The target is a NUDIX domain-containing protein from an unclassified Nostoc.

Target sequence: MSTQPLIKKAIAYVTNKDKLMVFTHTDFPEAGVQVPAGTVEESEEPSDAVLREIYEESGVKGVRIIELLGIYQYNMTPYRNEIQERYVYHLELT

Starting binder: SLEEERREEKLKVLRGMVEAYRAGRLPVSRRMLVLIILVEMFGGDEGGEAAALAALSGKKRLEIYSADEEDDEEEEEAEEILEELEQ

Predicted complex (target, then binder):
Amino acid sequence: MSTQPLIKKAIAYVTNKDKLMVFTHTDFPEAGVQVPAGTVEESEEPSDAVLREIYEESGVKGVRIIELLGIYQYNMTPYRNEIQERYVYHLELT
Amino acid sequence: SLEEERREEKLKVLRGMVEAYRAGRLPVSRRMLVLIILVEMFGGDEGGEAAALAALSGKKRLEIYSADEEDDEEEEEAEEILEELEQ
């Protein structure tokens, strides 16, 4: 069977009207735009992880989960020996 | 191939985005939906998490993204994907 560990990640599309919360990398413009994301911790639900990651990265607490848009797996080879199970949420600023 | 597998996996979420959009549960403009698709398809995955971690050792800046701000070439591919998913 596979020898790659499965790592759960939560990904957030936080909207307010027709705007989206993003991050850019000051010194690495080629990295493009990212949205809040991070690893789901041990014994943490993905829905709790997505709220925690938004707060850790942006300082914003006033968000509400609208829905889980989907789940997909992403093989990180050759960058890491892992498969990421990515939980993709739509959230709104309250 | 691995690239084809990755693309096919992402389509699972892109279909969810389009369904939410059509149902009014994702109340954004069509152009913002194209930009969200672009971010999901191309954002943060080049060079994998190693490249993202290298960028995190530098400075990240929180911004508010609007429909006016993206690269036309990748946006065209995202638009084609959206058109295909809307069929």

All structures and binding effects here are computed, not measured, and the predictions may be mistaken.

## Mutant 1: S29G, E46P

As a variant of the starting design, S29G/E46P is predicted to bind more strongly. G29 gives up the serine's hydrogen bond to target D18, while P46 packs against target A37, where the glutamate had no steady partner. Nearby, the backbone of binder G47 gains a hydrogen bond to target R80. Proline may help by stiffening this loop, but the replacements are not tested separately. Both are carried forward, making this mutant the parent.

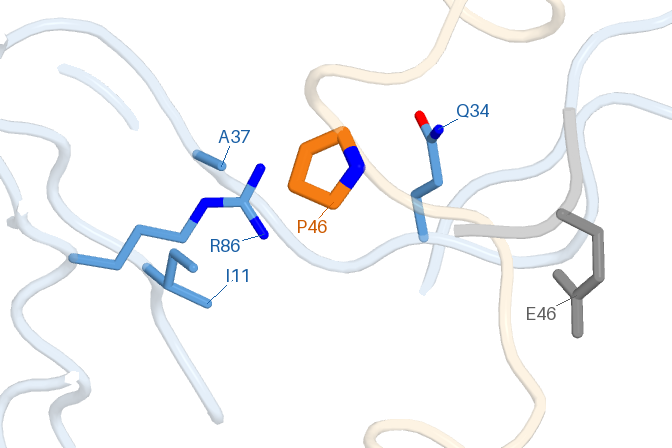
E46P near target I11, Q34, A37 and R86, with the old binder overlaid on the new pose, the old side chain gray, the new one orange and target residues blue. Throughout, dashed lines are the polar contacts of just the one model drawn; the text follows the consensus of the predictions, so the two can differ.

## Mutant 2: E9Q, L26E, D45N, E63I

The combination E9Q/L26E/D45N/E63I impairs predicted binding. N45 trades a salt bridge with target R86 for a hydrogen bond. E26 hydrogen-bonds to target H90 but loses the leucine's packing on E67 and L69. I63 exchanges a hydrogen bond to target T24 for packing, and Q9 keeps the old contacts. The lost charge pair and nonpolar cover are plausible costs.

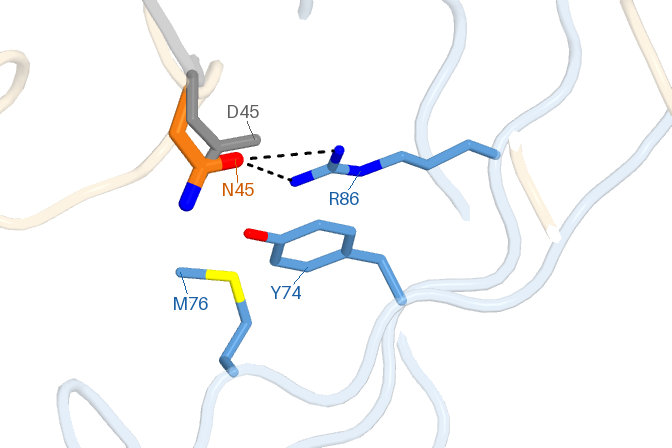
D45N beside target Y74, M76 and R86.

## Mutant 3: R31K, G48S, A52V, S66D

In the R31K/G48S/A52V/S66D mutant, predicted recognition of the target improves over the parent. S66, on the binder's strand, only brushed target D18 and K19; the aspartate packs against K19 and forms a salt bridge with it. V52 grazes target R80, and positions 31 and 48 still have no steady contact. The new charge pair is the likeliest explanation, though it is not isolated. All four replacements pass into the new parent.

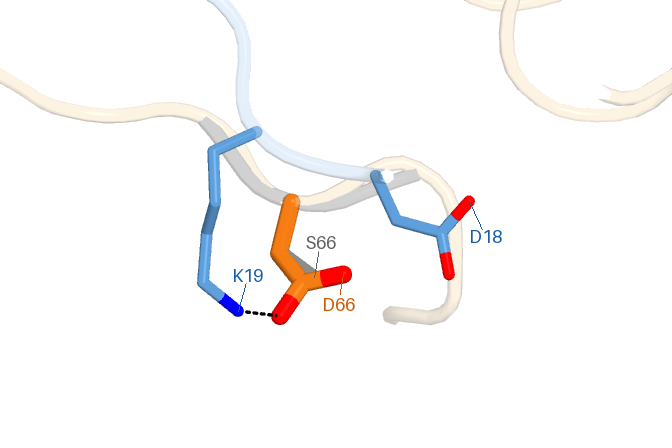
S66D beside target D18 and K19.

## Mutant 4: L2K, R6N, A20E, D68S

According to the model, L2K/R6N/A20E/D68S likely diminishes binding sharply. The first helix loses L2's packing on target N75, R6's packing on Y74 and its hydrogen bonds to the N75 and T77 backbone, and A20's contact with E67. Asparagine is probably too short to stand in for arginine. S68 finds the backbone of target T24 instead of D18, and the whole pose shifts.

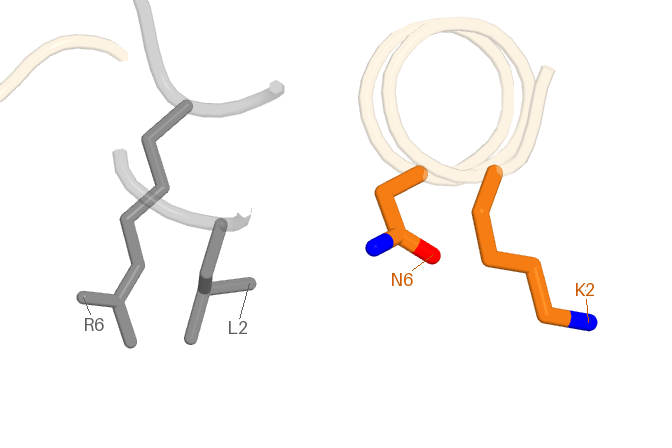
R6N and L2K, with the old binder overlaid on the new pose and no target residue near enough to draw.

## Mutant 5: I36A, Y65R

With I36A and Y65R, computed binding comes out far weaker than the parent's. R65 preserves the backbone pairing with target L20 and packing on V22, but loses the tyrosine's contact with V33. A36, in the second helix, still touches target Y13 with a smaller side chain. Either replacement could leave this nonpolar surface poorly covered.

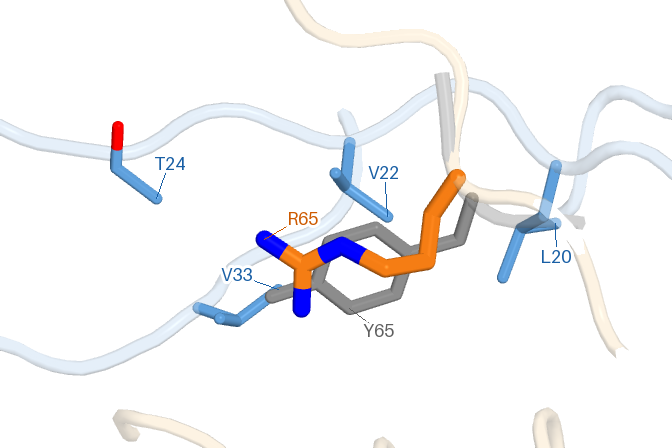
Y65R among target L20, V22, T24 and V33.

## Mutant 6: M17I, Y65K

M17I/Y65K is predicted to be a much weaker binder than the parent. I17 packs on target L69 as methionine did, although binder L26 loses E67 and L69. Lysine at 65, like arginine, keeps target L20 and V22 but misses V33, suggesting that a flexible, charged chain substitutes poorly for the ring.

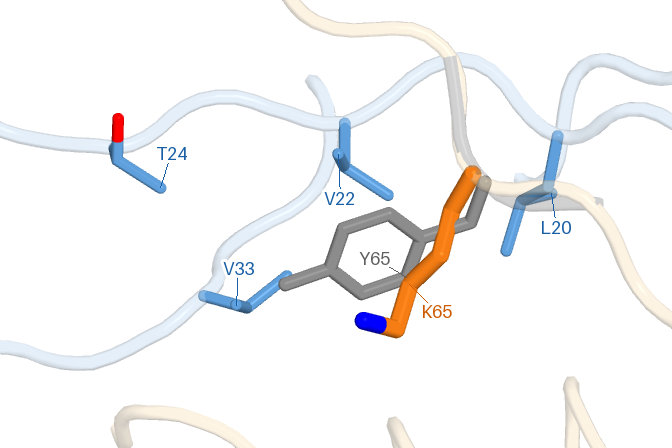
Y65K among target L20, V22, T24 and V33.

## Mutant 7: L26F, L62Y

The pair L26F/L62Y lowers predicted affinity. F26 retains target L69 and H90 but loses E67. Y62 keeps target F23 and leaves M21, reaching E57 and S58 and hydrogen-bonding to E57. Those polar gains evidently do not compensate; the larger rings may fit less well than the leucines.

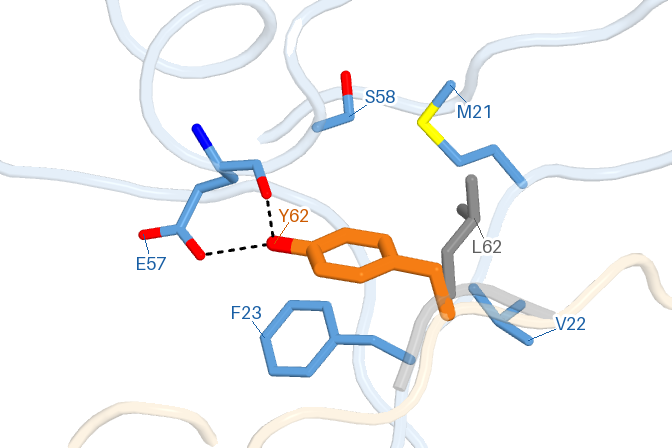
L62Y near target M21, V22, F23, E57 and S58.

## Mutant 8: I36A, Y65K

In the I36A/Y65K mutant, modelled recognition is far poorer than in the parent. A36 still meets target Y13, and K65 again misses V33. A positive charge at 65 now accompanies a large loss with different partner replacements, which casts suspicion on it without clearing I36A.

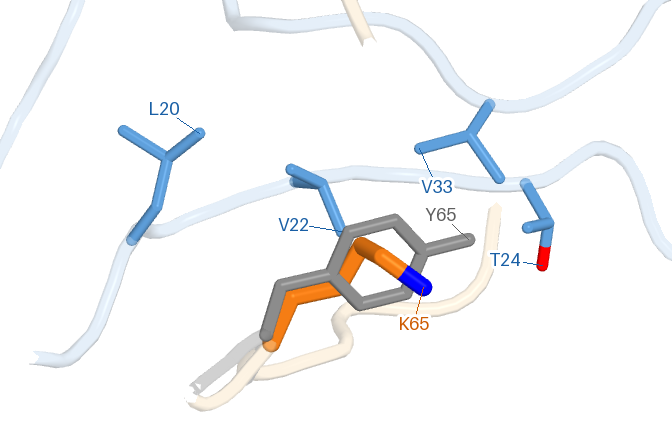
Y65K with target L20, V22, T24 and V33.

## Mutant 9: P46E, A55E, R61K, D66S

The model suggests that P46E/A55E/R61K/D66S greatly diminishes binding. No reliable complex emerges, so only the old contacts can be read. D66S removes the partner of target K19, and P46E undoes the proline, which in this parent only skims target Q34 and R86. R61 paired with target T24 through its backbone, and A55 had no steady contact. The size of the loss is hard to explain from these.

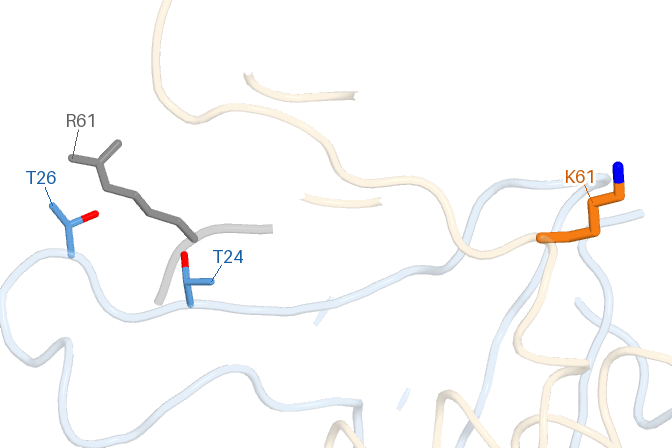
R61K near target T24 and T26, with the mutant overlaid on the parent's pose.

## Mutant 10: L26V, G44D, I64E, D66E

With L26V, G44D, I64E and D66E, predicted binding falls far below the parent's. V26 loses target L69 and H90 and only grazes E67. D44 loses the glycine's backbone hydrogen bonds to target V33 and Q34, perhaps because the loop needs glycine's flexibility. Neither E64 nor E66 holds target K19 as its predecessor did, so negative charge alone does not secure that salt bridge.

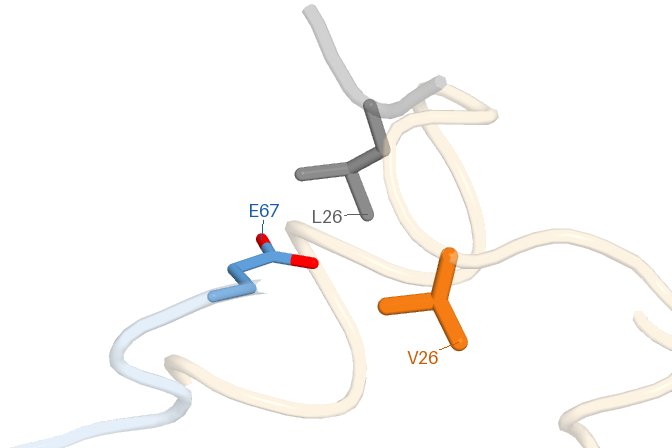
L26V near target E67, with the old binder overlaid on the new pose.

## Mutant 11: V28L, M32R, A51V, Y65H

V28L/M32R/A51V/Y65H is expected to bind much more weakly than the parent. R32 gains a salt bridge to target E92 and a hydrogen bond to the K17 backbone, but abandons methionine's packing on K19 and L20. L28 keeps target H90, and V51 packs more closely on A31 and Q34. H65 retains the tyrosine's contacts, including target V33, so keeping that contact is not sufficient. Lost nonpolar packing at 32 may contribute.

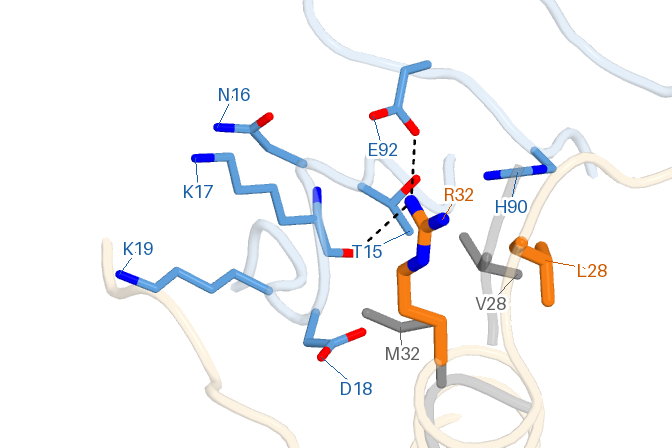
M32R and V28L near target T15, K17, D18, K19, H90 and E92.

## Mutant 12: A20G, A50G, S57G, L62Q

The set A20G/A50G/S57G/L62Q severely impairs predicted binding. The model cannot place this binder convincingly. In the parent, A20 packs on target E67, A50 on E30 and A31, S57 on F28, and L62 on M21 and F23. The glycines may loosen their helices, while glutamine brings a polar group to a greasy patch.

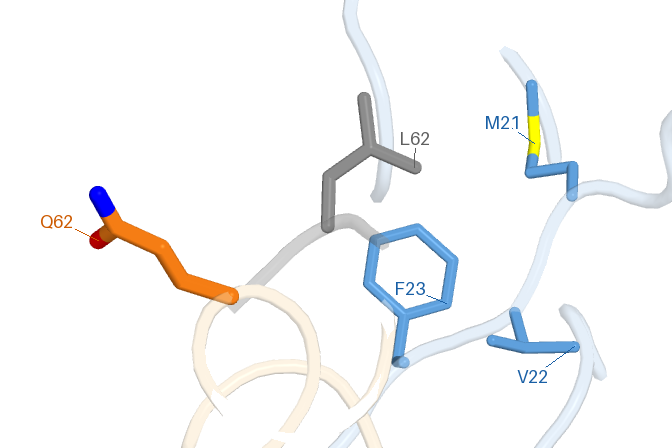
L62Q near target M21, V22 and F23, with the mutant overlaid on the parent's pose.

## Mutant 13: A20Q, L53F, K60R, I64V

In A20Q/L53F/K60R/I64V, computed recognition is much poorer than in the parent. R60 keeps its packing on target F23 and H25 and the salt bridge to E57, V64 keeps K19, and F53 packs more closely on F28. Q20 only brushes target E67, where alanine packed, and the first helix loses contacts with Y72, Q73 and N75. These changes do not clearly explain so large a drop.

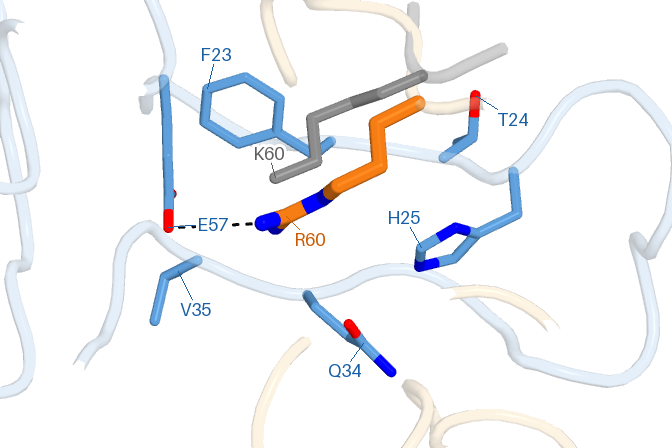
K60R near target F23, H25 and E57.

## Mutant 14: E5R, D71S

By the model's account, E5R/D71S likely has no appreciable effect on binding. Neither binder position contacts the target steadily before or after, which probably explains the tolerance of altered charge. The parent is retained.

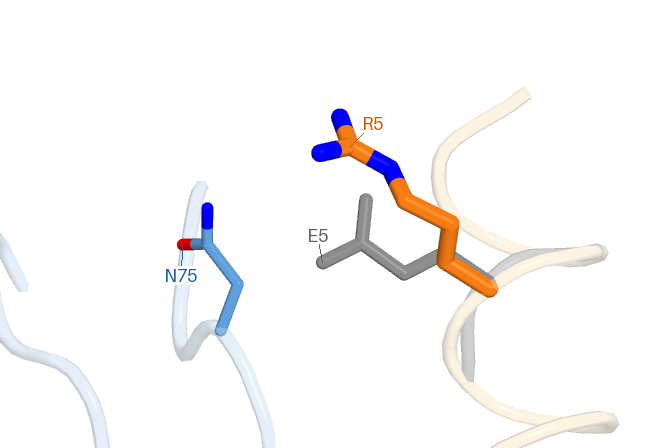
E5R near target N75.

## Mutant 15: M17L, L62M

With M17L and L62M, predicted binding comes out about equal to the parent's. L17 still packs on target L69, and M62 on M21 and F23. Exchanging these similarly sized nonpolar side chains seems to preserve the fit. Neither is carried forward.

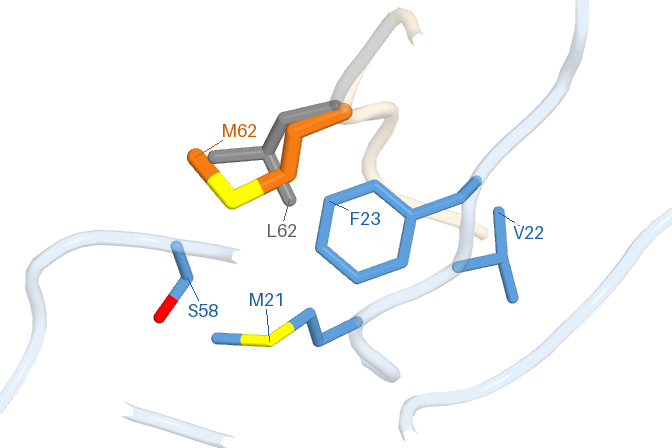
L62M near target M21, V22, F23 and S58.

## Mutant 16: I36D, L62D

I36D/L62D is predicted to be a far weaker binder than the parent. There is no trustworthy pose to inspect. The parent's I36 covers target Y13 and its L62 covers M21 and F23; burying carboxylates against these surfaces would probably carry a heavy desolvation cost.

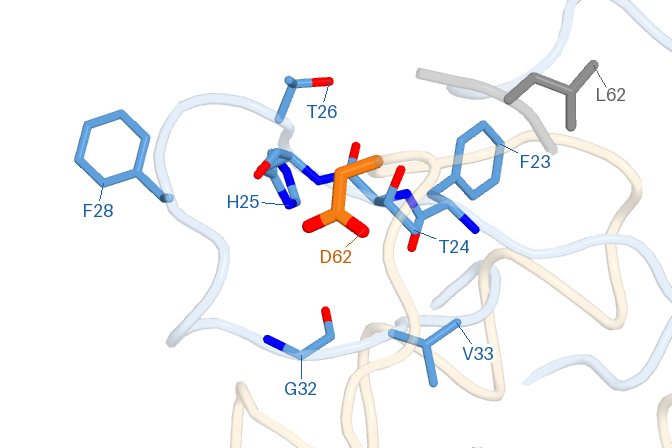
L62D near target F23, T24, H25, F28 and V33, with the mutant overlaid on the parent's pose.

## Mutant 17: K10R, E49S

The pair K10R/E49S reduces predicted binding. K10 lay against target Y72 and Y74; arginine loses that packing and sits near the like-charged R86. In the third helix, S49 only just reaches target Y79, on which glutamate packed. Both lost contacts with aromatic residues could matter.

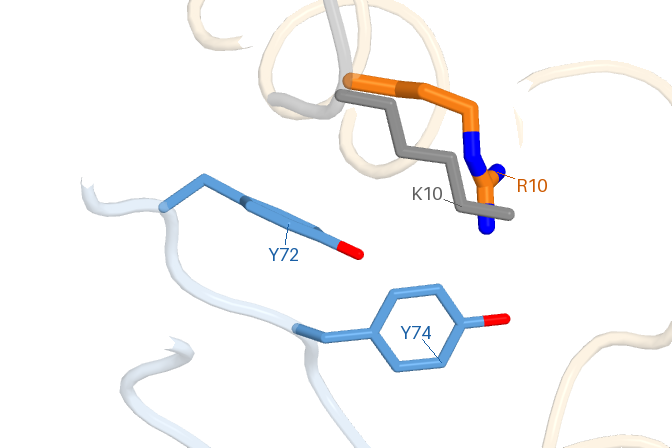
K10R near target Y72 and Y74.

## Mutant 18: M17F, I64P

In the M17F/I64P mutant, predicted recognition is far poorer than in the parent. F17 adds target H90 to its contact with L69, but binder A20 and L26 lose E67, and P27 loses I66, possibly through crowding. P64 still touches target K19, yet proline lacks an amide hydrogen and may distort the strand.

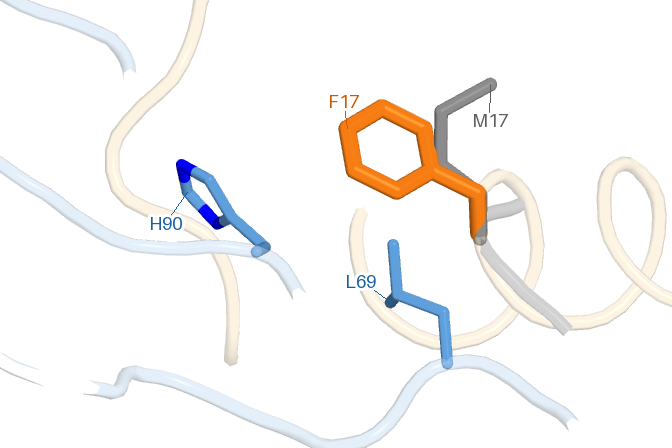
M17F beside target L69 and H90.

## What the target wants

The best predicted binder is mutant 3, which adds S29G, R31K, E46P, G48S, A52V and S66D to the starting design.

Final binder: SLEEERREEKLKVLRGMVEAYRAGRLPVGRKMLVLIILVEMFGGDPGSEAAVLAALSGKKRLEIYDADEEDDEEEEEAEEILEELEQ

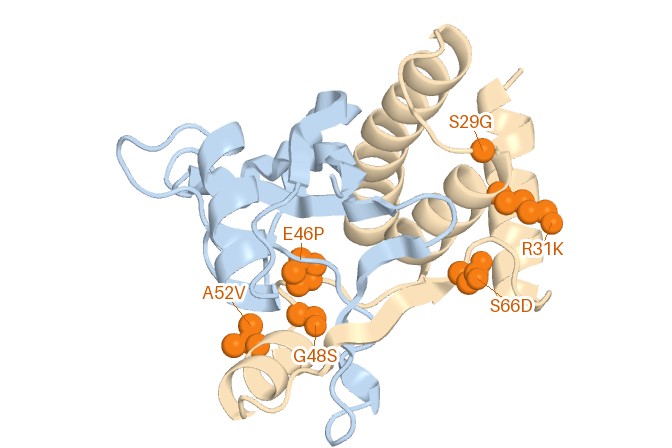
The final complex, with the target pale blue, the binder pale orange and side chains that differ from the start as orange spheres.

Every mutant combines replacements, so preferences at single positions are inferences. The predictions favor an intact binder strand, beginning at R61, that pairs with the backbone of target L20, V22 and T24. It is best served by leucine or methionine at 62 against target M21 and F23, tyrosine at 65 over V22 and V33, and aspartate at 66 beside K19.

In the first helix, they favor binder R6 reaching the target backbone at N75 and T77, K10 lying on Y72 and Y74, methionine or leucine at 17 against L69, and a small alanine at 20. Binder L26, M32 and I36 provide nonpolar cover for target L69, L20 and Y13, respectively. The middle loop does best with G44, P46 and a D45 that pairs with target R86.

The predictions argue against charges at binder positions 26, 32, 36, 62 and 65, aromatic rings at 17, 26 and 62, proline in the strand, and added glycines in the helices. New hydrogen bonds or salt bridges that displace nonpolar packing bring no predicted benefit in these mutants, whereas positions 5 and 71 appear free to vary.